# Editing a nanobody against a phage head-tail joining protein

Target, a phage head-tail joining protein from Pseudonocardiaceae (possibly one domain of it): MWWVVVEEQRGGGEARTWSVTETKPAGGDREHADEVARRLAFGHRPVHPASVEERKVLRVGEGYLVIATGRTGSGHFRVTLGETVAEPA

Starting nanobody: EVQLQASGGGLVQAGGSLRLSCAASRSISKFYLMGWYRQAPGKQRELVASIIDIGFKYYPDSVKGRFAISRDNAENTVYLQMNSLKPEDTAVYYCNTITSSGEQFWGQGTQVTVSS

The target site spans a strand (Thr23 to Ala26), the following loop, and a helix bearing Glu31, His32, Glu35, Val36 and Arg39, with Met1 and Trp3 nearby. Numbering is sequential along each chain and follows no antibody scheme.

At the start, the binder's CDR1 loop sets Tyr32 against the strand and Leu33 between strand and helix. Its framework Leu47 and CDR2 residues Ser50, Phe56 and Tyr58 meet the helix, while Ile98 and Gln104 in CDR3 lie against target Met1.

All structures and binding effects here are computed predictions; nothing has been measured. Each step edits the parent sequence, meaning the best design so far.

## Step 1: Y32W+L33M

Problem: Judge the Y32W+L33M variant: does predicted binding drop?

Solution: No, it holds about steady. Binder Trp32 keeps tyrosine's packing against target Lys24 and Pro25 and adds a hydrogen bond to the Pro25 backbone. Met33, hydrophobic like leucine, still meets target Ala26 and His32. The pair brings no net gain and is not carried forward.

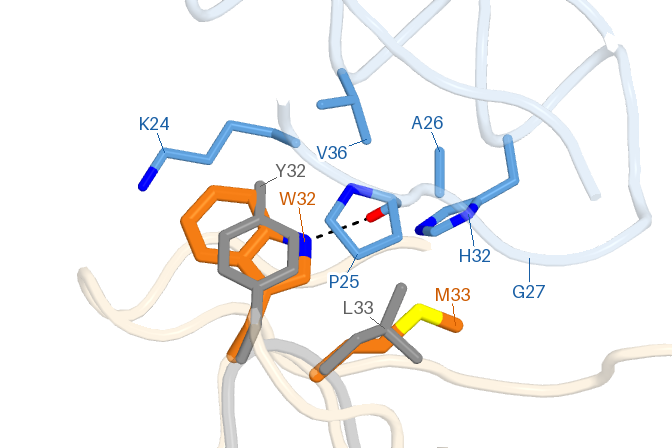
Y32W+L33M near target Lys24, Pro25, Ala26 and His32, with old side chains gray, new ones orange and target residues blue. Dashes in these pictures mark polar contacts in a single prediction; the text follows the consensus of the predictions, so the two can differ.

## Step 2: L33G

Problem: Describe how the L33G variant is predicted to bind compared with the parent sequence.

Solution: It is predicted to bind far more weakly and is discarded. Binder Leu33 rests against target Ala26 and His32; with glycine, no reliable pose emerges. Removing the side chain probably leaves a gap between the target's strand and helix.

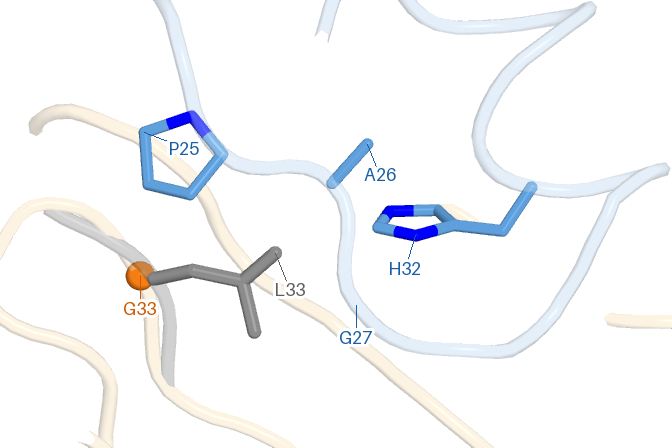
L33G laid onto the earlier design's pose, near target Ala26 and His32.

## Step 3: I54G+Q104E

Problem: Does I54G+Q104E weaken predicted binding?

Solution: Yes, greatly, so the parent sequence stays. Binder Ile54 has no consistent target contact, Gln104 lies against target Met1, and the variant cannot be placed with confidence. A new charge near Met1 or a looser CDR2 could be responsible, but this step cannot separate them.

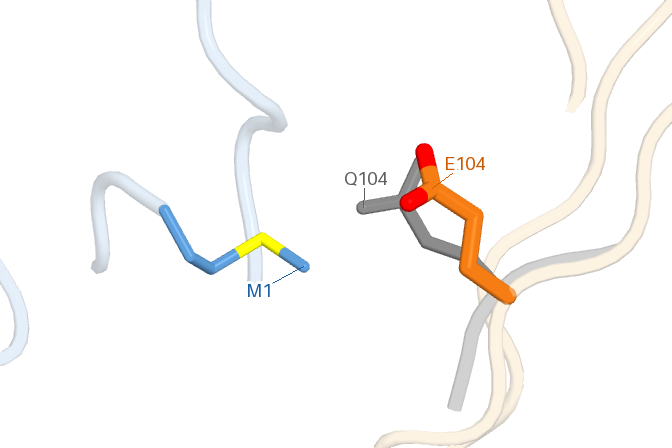
Q104E laid onto the earlier design's pose, beside target Met1.

## Step 4: T99N

Problem: Judge T99N: does computed binding fall?

Solution: No, it stays about level, and the edit is not kept. Binder residue 99 only grazes target Pro25 as either threonine or asparagine, so exchanging these small polar side chains probably matters little.

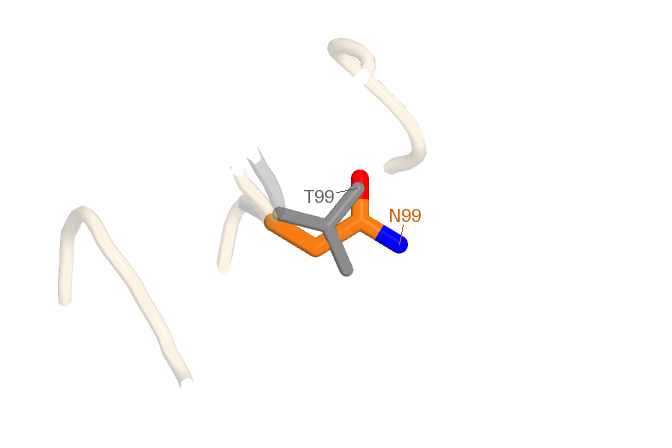
T99N, with no target residue close enough to draw.

## Step 5: Y32W+G55D

Problem: How does Y32W+G55D compare with the parent sequence?

Solution: It is predicted to bind more tightly and becomes the parent sequence. Binder Trp32 again covers target Lys24 and Pro25, with an indole NH suited to its added hydrogen bond to the Pro25 backbone. Where Gly55 made no lasting contact, Asp55 brushes target Arg39, whose charge is complementary. Binder Ile52 gains packing on target Val36, while Gln104 leaves target Met1. This step alone credits neither edit individually.

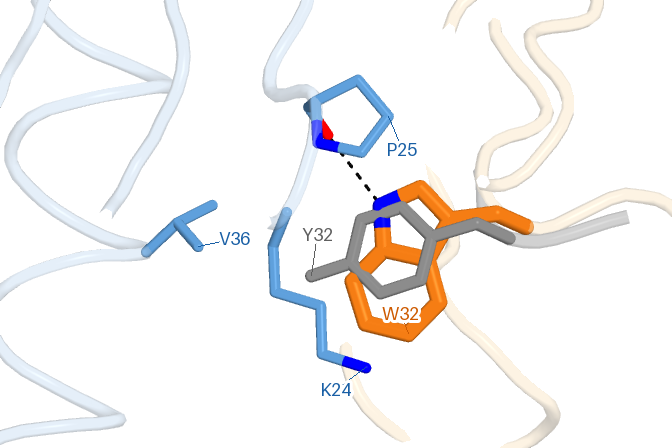
Y32W beside target Lys24, Pro25 and Val36.

## Step 6: L33Y+G102T

Problem: Is L33Y+G102T expected to weaken binding?

Solution: Yes, severely, and both edits are dropped. In the parent sequence, Leu33 meets target Ala26 and His32, and Gly102 skims target Met1, Trp3 and Pro25. The variant has no dependable pose. Both edits add bulk, so crowding at either position is plausible.

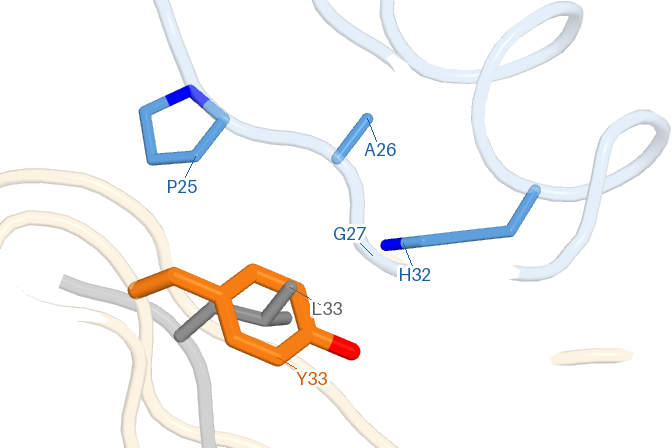
L33Y near target Pro25, Ala26, Gly27 and His32.

## Step 7: F56N

Problem: Judge the F56N variant: does modelled binding drop?

Solution: Yes, it drops, so Phe56 stays. That binder ring spreads across target Glu35, Val36 and Arg39, whereas Asn56 reaches only Arg39. Its new hydrogen bond there apparently cannot replace broad packing along the helix.

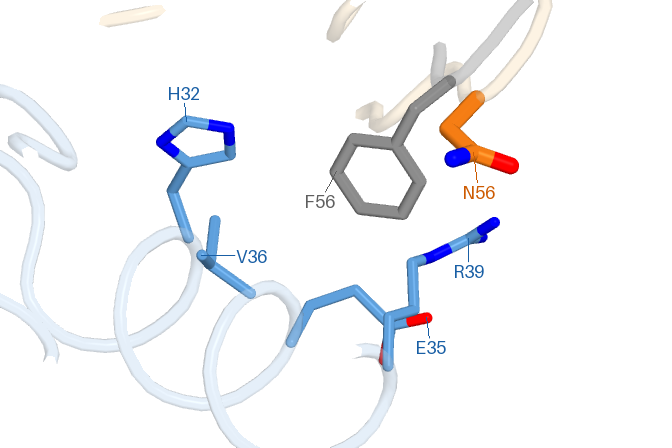
F56N beside target Glu35, Val36 and Arg39.

## Step 8: F56L+Y58L

Problem: Describe how F56L+Y58L fares against the parent sequence.

Solution: Predicted binding is far weaker, and the pair is discarded. Binder Phe56 covers target Glu35, Val36 and Arg39, and Tyr58 covers target Glu31, His32 and Glu35. With leucines, no trustworthy pose remains. Hydrophobicity alone seems insufficient; at least one position may need a broad, flat ring.

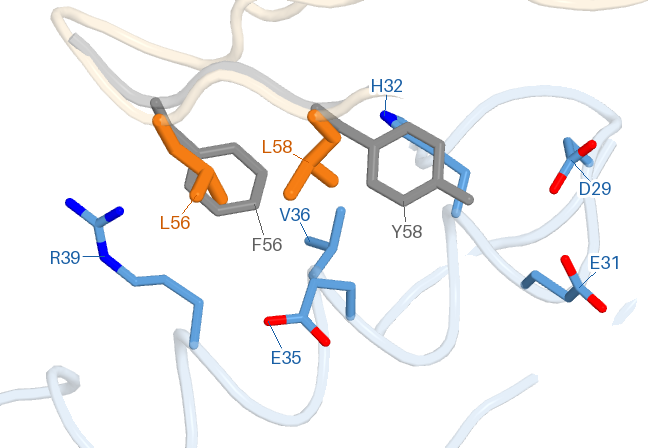
F56L+Y58L near target Glu31, His32, Glu35, Val36 and Arg39.

## Step 9: L33Q

Problem: Does L33Q weaken predicted binding?

Solution: No, it strengthens it, and Gln33 joins the parent sequence. Leucine's packing on target Ala26 and His32 gives way to contact with Gly27, including a backbone hydrogen bond. Binder Tyr37 gains a hydrogen bond to the target Gly28 backbone, and Leu47 moves its packing from target Asp29 to Gly28. Packing on target His32 is gained by binder Ile52 and lost by Ser50. Glycines leave their backbone accessible, which probably suits glutamine's amide.

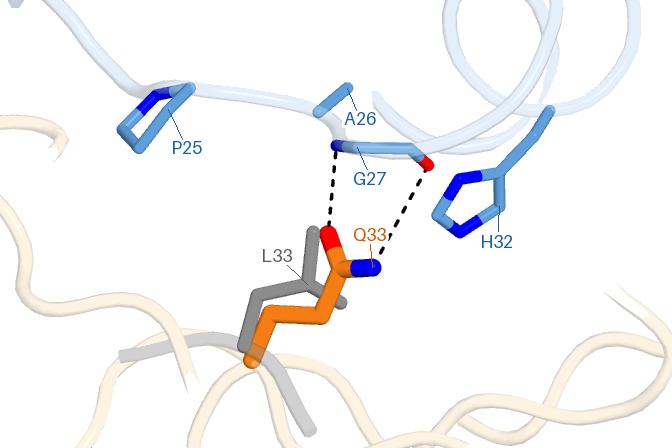
L33Q beside target Ala26, Gly27 and His32.

## Step 10: F56I+G102N

Problem: Judge F56I+G102N: does predicted binding decline?

Solution: Yes, it declines, and neither edit is kept. Binder Ile56 retains phenylalanine's helix partners, while Asn102 replaces glycine's light touch with hydrogen bonds to target Lys24 and the Thr23 backbone. The pose shifts, and its gains include a salt bridge from binder Asp53 to target Arg39. However, binder Gln33 and Tyr37 lose their bonds to target Gly27 and Gly28, which may outweigh those gains.

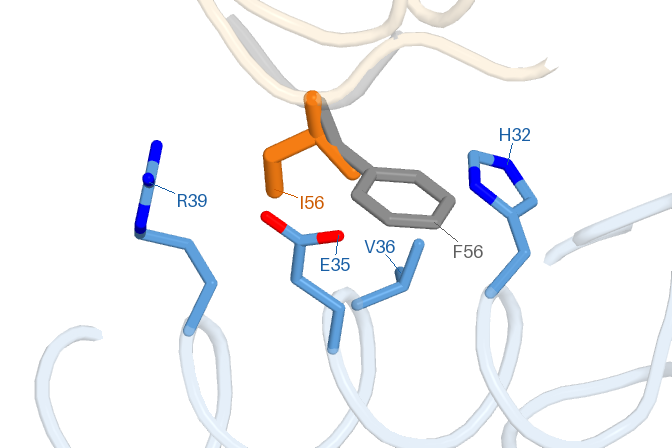
F56I near target Glu35, Val36 and Arg39, with the old binder laid onto the new pose.

## Step 11: S100D

Problem: How does S100D compare with the parent sequence?

Solution: It is predicted to bind about equally well and is not adopted. Binder Ser100 only brushes the target strand and Trp3, whereas Asp100 forms a salt bridge with target Lys24. Meanwhile, the salt bridge that binder Asp55 now makes with target Arg39 disappears, as does a like-charge approach between binder Asp61 and target Glu31. These changes may roughly cancel.

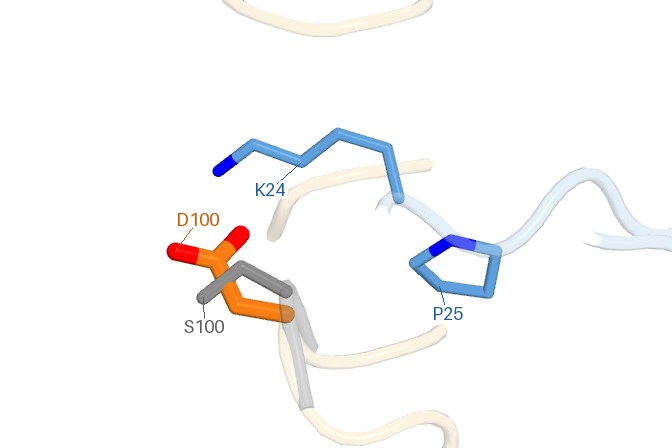
S100D beside target Lys24 and Pro25.

## Step 12: G102M

Problem: Does G102M weaken computed binding?

Solution: Yes, sharply, so glycine stays. Binder Gly102 lies just within reach of target Met1, Trp3 and Pro25, and methionine leaves no convincing pose. There may be little room for a side chain, or CDR3 may need glycine's backbone flexibility.

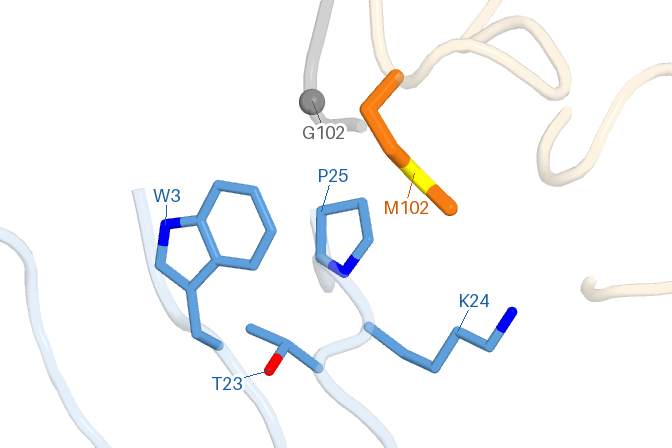
G102M laid onto the earlier design's pose, near target Trp3, Thr23, Lys24 and Pro25.

## Step 13: I52Y+F56N

Problem: Judge the I52Y+F56N variant: does predicted binding drop?

Solution: Yes, steeply, and the parent sequence stands. Binder Tyr52 keeps isoleucine's contacts with target His32 and Val36, and both new residues touch and hydrogen-bond to target Arg39. Yet position 56 loses target Glu35 and Val36, and binder Gln33 and Tyr37 lose their bonds to the target loop. F56N is already unfavorable alone; the bulkier Tyr52 may compound the damage.

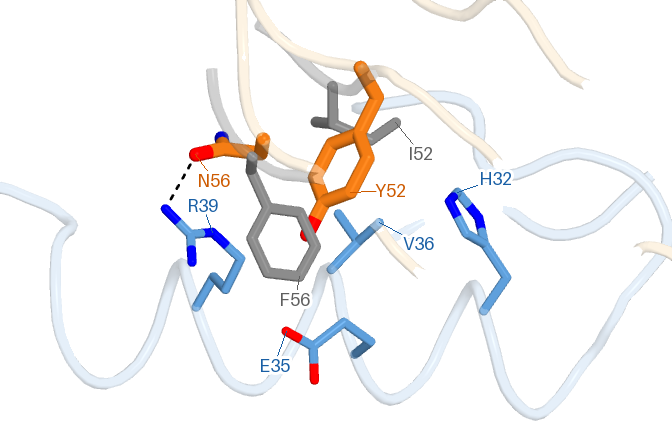
I52Y+F56N beside target His32, Glu35, Val36 and Arg39.

## Step 14: S50Y+S100N

Problem: Describe S50Y+S100N relative to the parent sequence.

Solution: It is predicted to bind far more weakly and is set aside. Binder Ser50 hydrogen-bonds to target His32, while Ser100 merely skims the strand. The variant's placement is uncertain. A large ring replacing the small serine beside His32 is a plausible cause, though neither edit is tested alone.

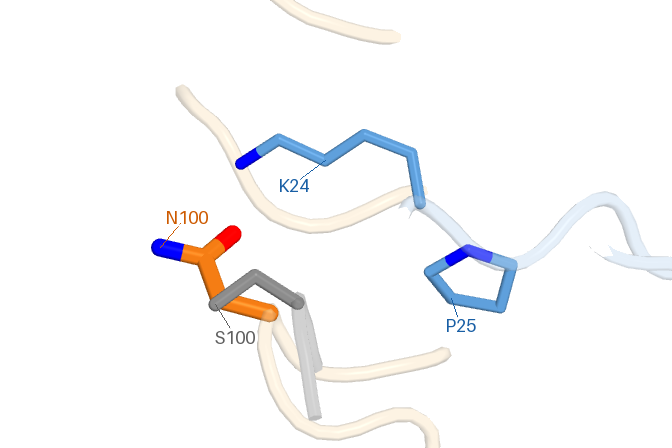
S100N laid onto the earlier design's pose, near target Lys24 and Pro25.

## Step 15: W32Y

Problem: Does W32Y weaken modelled binding?

Solution: Yes, it does, so Trp32 stays. Binder Tyr32 still lies against target Lys24 and Pro25 but lacks the backbone hydrogen bond. Binder Gln33 and Ile52 also lose packing on target Gly27 and His32, respectively. This reversal isolates tryptophan's benefit in the current sequence, and suggests that its bond helps seat the surrounding interface.

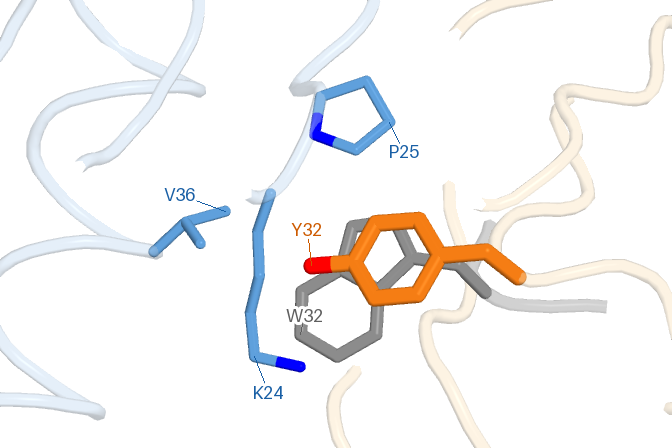
W32Y beside target Lys24, Pro25 and Val36.

## Step 16: S29T+M34L

Problem: Judge S29T+M34L: does predicted binding drop?

Solution: No, it climbs, and the variant becomes the parent sequence. Neither binder position touches the target consistently before or after, so the contacts do not explain the gain.

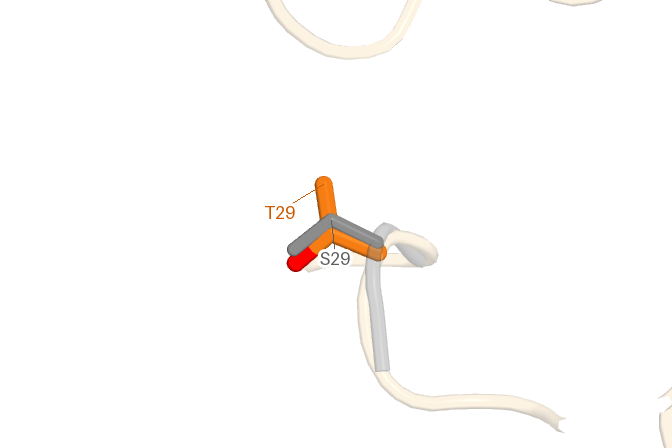
S29T, with no target residue near enough to draw.

## Step 17: I52V+I54G

Problem: How does I52V+I54G compare with the parent sequence?

Solution: Predicted binding is about the same, and the pair is not kept. The binder's shorter Val52 retains target Val36 but loses His32, while position 54 still has no stable contact. Tolerance of Gly54 here points toward Q104E as the trouble in step 3, although the surrounding sequence differs.

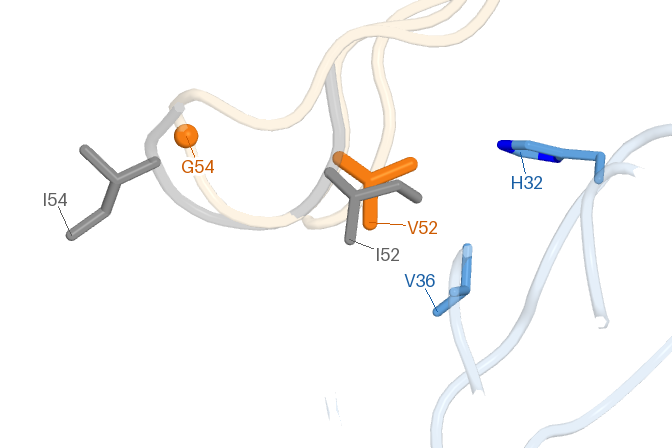
I52V+I54G with target His32 and Val36.

## The resulting design

The best design comes from step 16 and carries S29T+Y32W+L33Q+M34L+G55D. It is predicted to bind far better than the start, with a confidently modelled interface.

Final sequence: EVQLQASGGGLVQAGGSLRLSCAASRSITKFWQLGWYRQAPGKQRELVASIIDIDFKYYPDSVKGRFAISRDNAENTVYLQMNSLKPEDTAVYYCNTITSSGEQFWGQGTQVTVSS

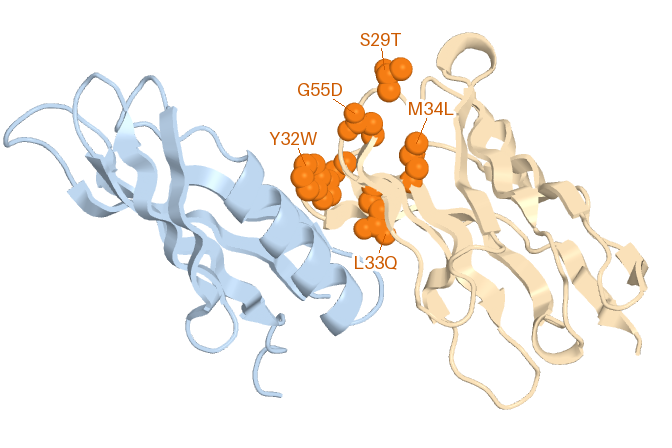
The whole final complex, with the target pale blue, the binder pale orange and side chains that differ from the start as orange spheres.

## What this target wants from a binder

Along the target's strand and loop, the predictions favor side chains that hydrogen-bond to backbone: binder Trp32 to Pro25, Gln33 to Gly27 and Tyr37 to Gly28. On the helix, they favor aromatic rings at binder positions 56 and 58, a small polar Ser50 beside target His32, and an aliphatic residue at 52. Binder Asp55 pairs with target Arg39, Leu47 rests on target Gly28 and His32, and Ile98 and Gln104 cover target Met1. Binder Thr29 and Leu34 are favored as a pair, for reasons unclear.

The predictions argue against removing the binder's side chain at 33, replacing Phe56 with something smaller, or enlarging Gly102. Tyrosine at 33, 50 or 52 and glutamate at 104 are also suspect, though seen only in paired edits. Extra polar contacts to target Lys24 or Arg39 bring no predicted gain when established contacts are lost in exchange.